The target is a dimethylsulfoniopropionate lyase family protein.

Target sequence: MKKDIKYSVEVKDGYAFKGVGGLVIRTIHPEVNGSDQLGMGVVYMYPGEELPPHSHFNEEAYFILSGEGYMTVDDEEIELKKNLSVYMPAESVHYTKNTGNEPLIFICALSPAPIAK

Starting antibody Fv: VH: QVQLQESGPGLVKPSETLSLTCTVSGGSMRGWTFSWIRQPPGKGLEWIGYINSDGNTNYNPSLKSRVTISVDTAKNQFSLNLNSVTAADTAVYYCAREVGRISNDIFIRNILDVWGQGTPVTVSS VL: DIVMTQSPLSLPVTPGEPASMSCRSSQSLLFSDDIYVLDWYLQKPGQSPQLLIYLASNRYSGVSDRFSGSGSGTNFTLKISRVEAEDVGVYYCMQYRQLPLTFGPGTKVDIK

Computed backbone of the complex, before any changes:
Amino acid sequence: MKKDIKYSVEVKDGYAFKGVGGLVIRTIHPEVNGSDQLGMGVVYMYPGEELPPHSHFNEEAYFILSGEGYMTVDDEEIELKKNLSVYMPAESVHYTKNTGNEPLIFICALSPAPIAK
Amino acid sequence: QVQLQESGPGLVKPSETLSLTCTVSGGSMRGWTFSWIRQPPGKGLEWIGYINSDGNTNYNPSLKSRVTISVDTAKNQFSLNLNSVTAADTAVYYCAREVGRISNDIFIRNILDVWGQGTPVTVSS
Amino acid sequence: DIVMTQSPLSLPVTPGEPASMSCRSSQSLLFSDDIYVLDWYLQKPGQSPQLLIYLASNRYSGVSDRFSGSGSGTNFTLKISRVEAEDVGVYYCMQYRQLPLTFGPGTKVDIK
Repeated sequence: MKKDIKYSVEVKDGYAFKGVGGLVIRTIHPEVNGSDQLGMGVVYMYPGEELPPHSHFNEEAYFILSGEGYMTVDDEEIELKKNLSVYMPAESVHYTKNTGNEPLIFICALSPAPIAK
Repeated sequence: QVQLQESGPGLVKPSETLSLTCTVSGGSMRGWTFSWIRQPPGKGLEWIGYINSDGNTNYNPSLKSRVTISVDTAKNQFSLNLNSVTAADTAVYYCAREVGRISNDIFIRNILDVWGQGTPVTVSS
Repeated sequence: DIVMTQSPLSLPVTPGEPASMSCRSSQSLLFSDDIYVLDWYLQKPGQSPQLLIYLASNRYSGVSDRFSGSGSGTNFTLKISRVEAEDVGVYYCMQYRQLPLTFGPGTKVDIK
């Protein structure tokens, strides 16, 4: 019997890795907390870092915790600021850049959870 | 919606330089990579090279000695110069935009999702 | 350079019938796991190429489910389950596993 679900995970206990656009700390994921479909983590993009234009099967959302940035989602331009939510439909093409002088910090959530390494 | 449009002379004399411009409309060049591709009459497609909005380029080795690709982000344009042309350079020239994919936490350079209409160029005396 | 070949070079079809074509690369297109950096483009008469299939088997947005891609390693197949008149054109495979990007010579699909 395996029912090892963690209902809460602190960022310090998440799975950290250097992602394409910055430091990713995965907290909600099948391999981290035992979630089924939902993925969530925190992303730290340092000044000048970017996620190049790309797509994936997952729908995705960001919530901006701090910093400044620029995004496009299917060619719609978005200026990132604290407390902004951004939705990326499945297969949308999106691009993200830290345009400020401080870290751009945001929550990312995906469904289904991304396939790890 | 983003659109790409090639422009330039349709006729170029042998030994001269072919100069083309691709104009991006309906969107920004920020963060994007763009390619030039050509197609000789009745033949297949040949990749010429790419440029990103920071000016970093990569060229097909078969053309590298004659090719320069440049970008002007203020005009939302990128350009192709092909030196010392011959009849073999007669083709339709396309510009295209690149999109990657993230899978298994890895970025994969992959597809040309938006293409221009193409502009025919003839090299002839 | 990775050399791409396609077979057949000419494919006459009858509307309503299935069609199949092949693409072969001189080197494996495997990037990692089961990801192959092989795409299929259709160039309809008088038009620029348009993307159909990416990473061997994924349909691009807006592409009919009549199109499917498969394959691995160096051998790839594009299938049309039921050909329509609008499917006429030249089908190119392209690899982006390494630079330079290279295209196959194309399979020209025509109505019989």

All structures and binding outcomes here are computed, not measured.

The first candidate makes heavy G31V, G100Y and N104L (numbered sequentially along each chain). G100 forms backbone hydrogen bonds with target P53 and S55, while G31 and N104 only graze the target. With these edits, predicted affinity falls sharply. No reliable complex emerges, possibly because tyrosine cannot fit where the backbones meet.

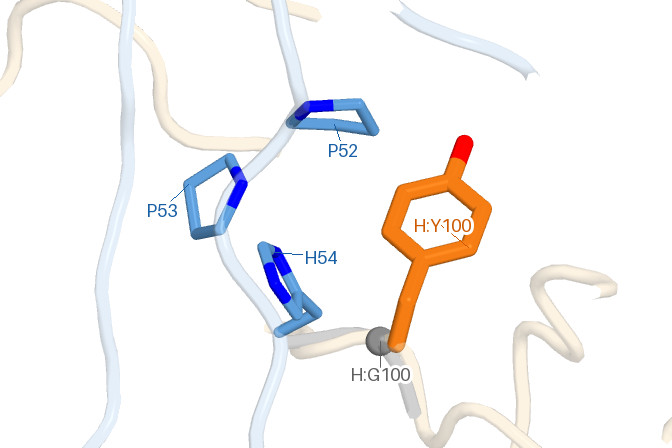
Heavy G100Y near target P52, P53 and H54, with the old side chain gray, the new one orange and target residues blue. Here and below, any dashes link polar atoms that lie close in one sampled model; the discussion ignores those that don't recur across predictions.

Next come heavy R30K and F107D with light N58A. R30 rests against target Y70, F107 against target V20, P52 and H54, and N58 has no lasting contact. Once these edits are in, expected affinity is far lower than the start's. The binding mode is uncertain, but putting a charge on that largely nonpolar patch is probably costly.

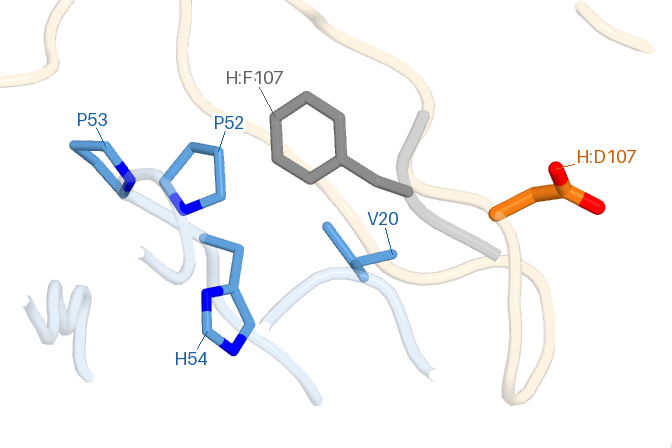
Heavy F107D beside target V20, P52 and H54.

Heavy S103R, R109K and D113Y replace residues with no consistent target contact. Judged against the starting design, this candidate's modeled hold is looser. Y113 brushes target V93 and the other two remain unengaged, so the contacts don't explain the loss.

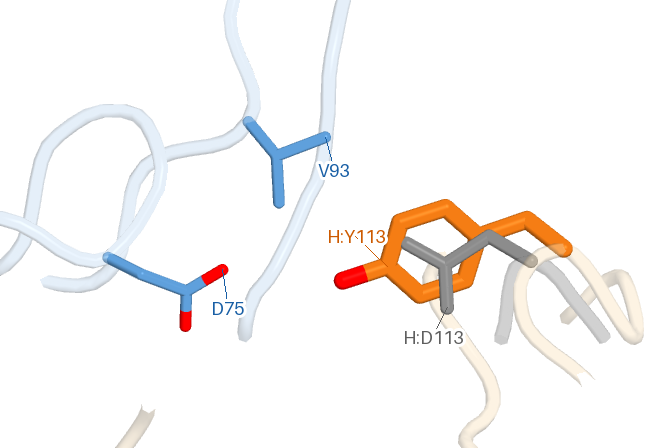
Heavy D113Y near target D75 and V93.

Another candidate combines heavy G26L, R30Y and D105E. G26 grazes target D75, R30 meets target Y70, and D105 lies against target F17 while salt-bridging target R26. Modeling suggests the binder loses affinity. E105 keeps both partners and Y30 adds target Y95 and K97, but L26 disengages and heavy I102 loses its backbone hydrogen bond to target S55. Disturbed backbone pairing may outweigh the added contacts.

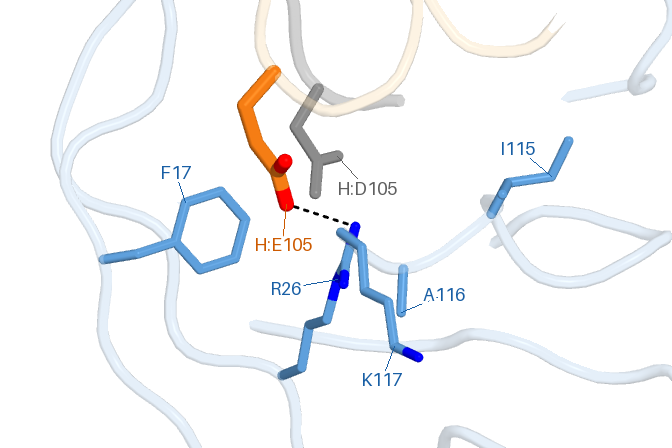
Heavy D105E beside target F17 and R26.

Still on the starting sequence, take heavy R30I, W32F and R101Y. R30 contacts target Y70, W32 covers target P53 and V93, and R101 touches target H56 and salt-bridges target E91. In this candidate, the predicted bond with the target is stronger, making it the best design so far. I30 adds target Y95, F32 keeps the tryptophan's partners, and Y101 lies along target S55 and H56 without the salt bridge. Better nonpolar fit could be responsible, though no edit is isolated.

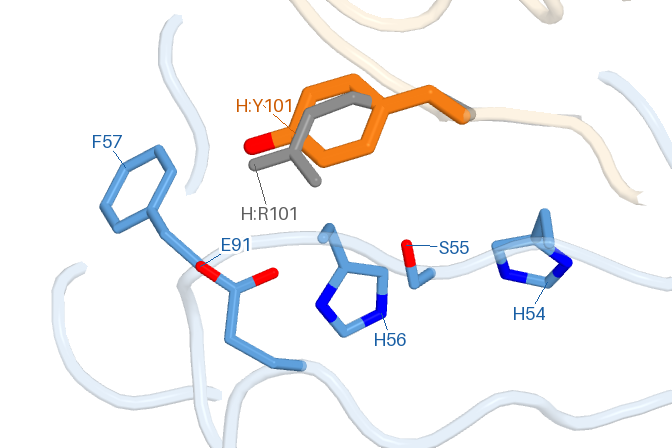
Heavy R101Y near target S55, H56 and E91.

On that background come heavy R97Y, N104A and F107Y. R97 salt-bridges target D75, N104 skims target I115 and K117, and F107 sits on target V20, P52 and H54. With these edits, computed affinity drops steeply. The binder cannot be placed reliably; losing the charge pair or burying a hydroxyl might be why.

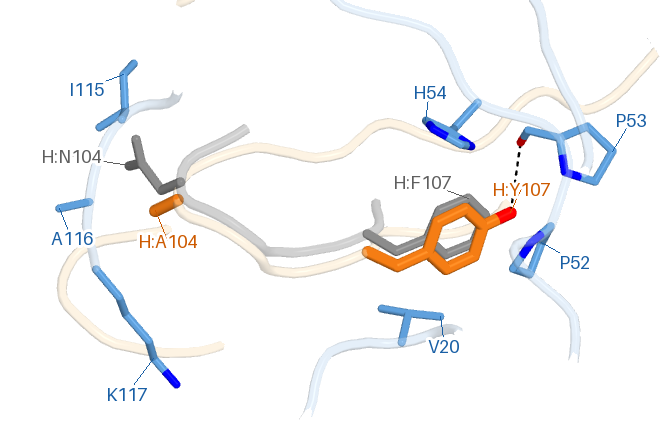
Heavy F107Y and N104A near target V20, P52, H54 and I115.

Now consider heavy S28T, I106V and N110G. S28 lightly touches target Y70 and E77, I106 grazes target V20 and K117, and N110 has no stable partner. Once these edits are in, predicted affinity is higher, and all three carry forward. T28 adds only a glancing contact with target T72, and neither V106 nor G110 engages steadily, so the contacts leave the gain unexplained.

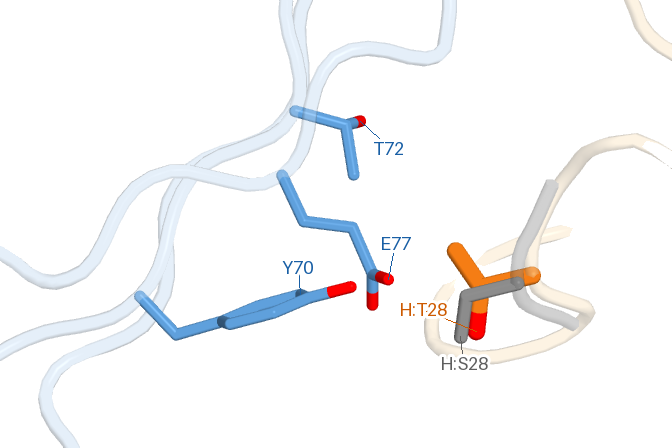
Heavy S28T beside target Y70, T72 and E77.

Heavy T28S, I30R and Y101R restore starting residues. On the target, T28 skims Y70, T72 and E77, I30 meets Y70 and Y95, and Y101 meets S55 and H56. Against the best design so far, the modeled hold is about equally firm, so the reversions are not kept. R101 regains its salt bridge to target E91 and hydrogen-bonds to target S55, while S28, R30 and heavy V99 lose target T72, Y95 and P53, respectively. This suggests that heavy W32F, I106V and N110G, as a group, suffice for the gains to this point.

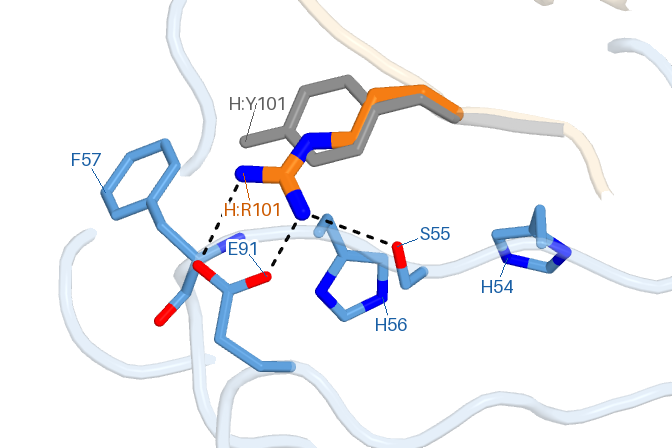
Heavy Y101R near target S55, H56 and E91.

The next candidate carries heavy F32Y, N104D and F107M. F32 covers target P53 and V93, N104 skims target I115 and K117, and F107 covers target V20, P52 and H54. Modeling indicates a loss of affinity. Y32 and M107 keep those partners and D104 grazes only I115. Elsewhere, heavy V2 and R97 let go of target D75, and heavy V99 of target P53, so the cost may be indirect.

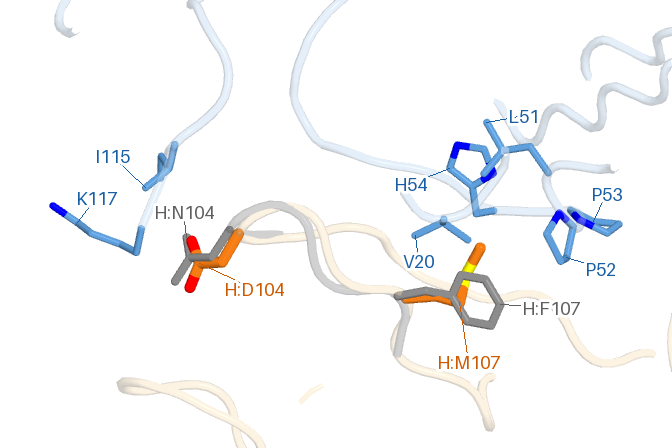
Heavy F107M and N104D near target V20, P52, H54 and I115.

Heavy S103L and D113Y arrive with light Y54D. S103 has no regular partner, D113 brushes target V93, and light Y54 brushes target S55. Here the predicted bond is stronger, and this becomes the best design so far. L103 settles against target I115 and Y113 against V93, while light D54 makes no lasting contact. Heavy V99, I102 and N104 gain target H54, P52 and F17, respectively, though some other contacts lapse. Added nonpolar burial is a plausible cause, but D113Y also appears in an earlier losing candidate, so it cannot take the credit alone.

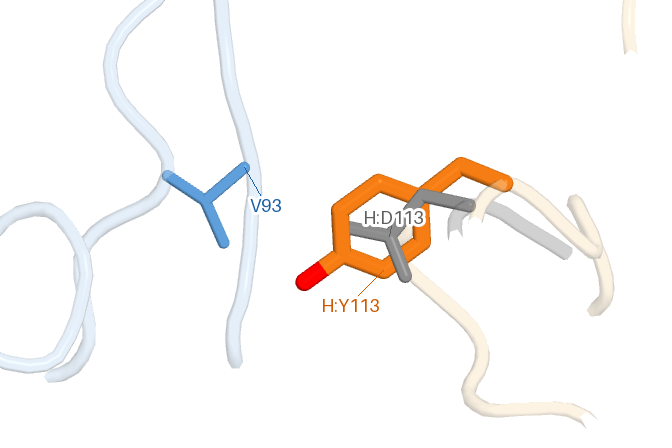
Heavy D113Y beside target V93.

From there, try heavy T28R and F32A with light S61N. T28 now has a backbone hydrogen bond with target D75, F32 covers target P53 and V93, and S61 hydrogen-bonds to target E91. With these edits, expected affinity falls a long way. No dependable structure results; alanine probably leaves a gap, and the hydrogen bonds may suffer too.

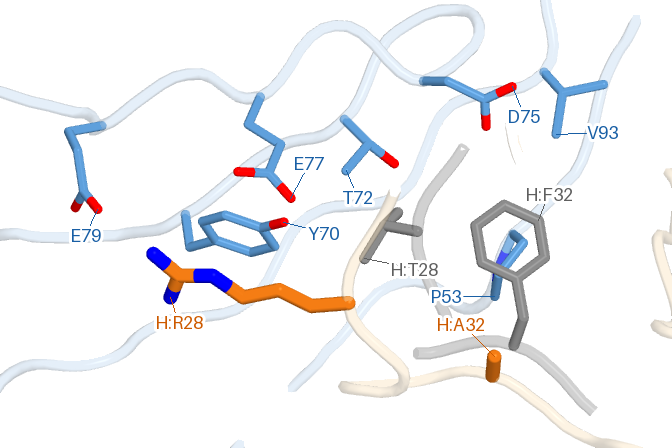
Heavy T28R and F32A near target P53, D75 and V93.

Heavy T28R is also tried with heavy G31S and G100L. T28 bonds to target D75, G31 grazes target P53 and Y95, and G100 pairs with the backbone of P53. Once these edits are in, computed affinity is much lower. The complex is again uncertain. Both bulky replacements of G100 accompany large losses, consistent with crowding, although both candidates also alter G31.

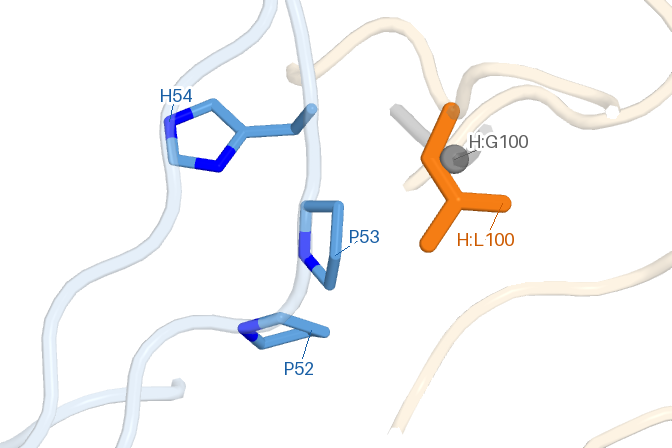
Heavy G100L beside target P52, P53 and H54.

Heavy R97H, Y101Q and F107H all lie in CDR-H3. R97 pairs with target D75, Y101 now only skims target H54 and S55, and F107 rests on target V20 and P52. Against the best design so far, the predicted hold is far looser. No trustworthy arrangement is found. Histidine, polar but mostly neutral, probably replaces neither arginine's charge nor phenylalanine's greasy ring.

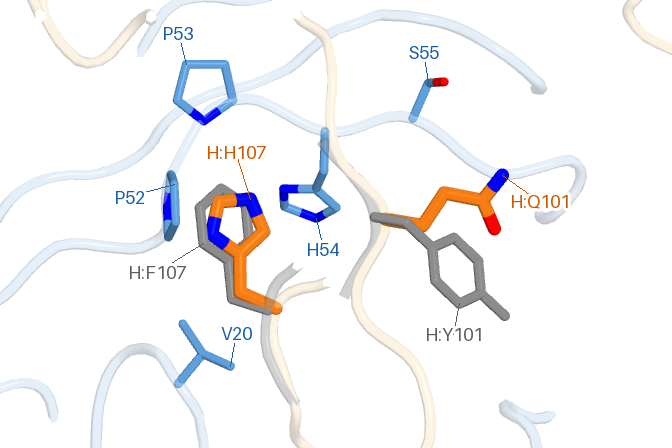
Heavy F107H and Y101Q near target V20, P52, H54 and S55.

Heavy T28N, F32L and F107L change the threonine bonded to target D75 and the rings covering target P53, V93, V20 and P52. Modeling suggests the binder loses a great deal of affinity. It shifts on the target: N28 hydrogen-bonds to target Y70 and E77, L32 loses V93, and L107 keeps its partners. Heavy I102 also loses target P52, and heavy N104 loses target F17 and R26. Ring shape may therefore matter beyond hydrophobicity.

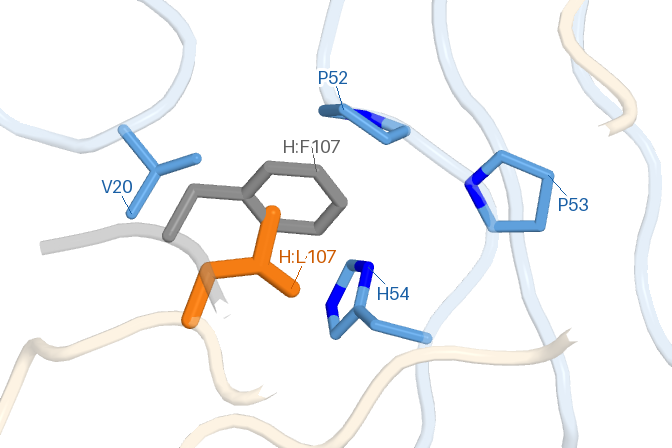
Heavy F107L beside target V20 and P52.

The overall best design carries heavy S28T, R30I, W32F, R101Y, S103L, I106V, N110G and D113Y plus light Y54D, and is predicted to bind far better than the start.

Final sequence: VH: QVQLQESGPGLVKPSETLSLTCTVSGGTMIGFTFSWIRQPPGKGLEWIGYINSDGNTNYNPSLKSRVTISVDTAKNQFSLNLNSVTAADTAVYYCAREVGYILNDVFIRGILYVWGQGTPVTVSS VL: DIVMTQSPLSLPVTPGEPASMSCRSSQSLLFSDDIYVLDWYLQKPGQSPQLLIDLASNRYSGVSDRFSGSGSGTNFTLKISRVEAEDVGVYYCMQYRQLPLTFGPGTKVDIK

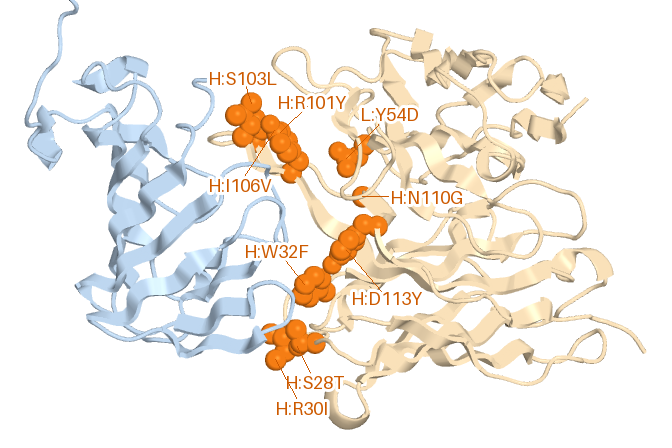
The final complex, with the target pale blue, the binder pale orange and side chains that differ from the start as orange spheres.

Against this target, the predictions favor a largely nonpolar heavy-chain surface: phenylalanine at heavy 32 over target P53 and V93, and at heavy 107 over target V20 and P52, supported by heavy V99 and I102. They also favor the combination that puts heavy L103 on target I115 and heavy Y113 on target V93. The polar anchors to preserve appear to be heavy R97 with target D75 and the heavy G100 backbone with target P53, supplemented by hydrogen bonds from heavy T28, heavy N104 and light S61. Heavy 30 and 101 look more permissive, and a salt bridge to target E91 seems optional.

The predictions disfavor enlarging heavy G31 and G100, removing the charge at heavy 97, and making heavy 32 or 107 polar or nonaromatic. Since every candidate changes several residues, these preferences are inferences from combinations.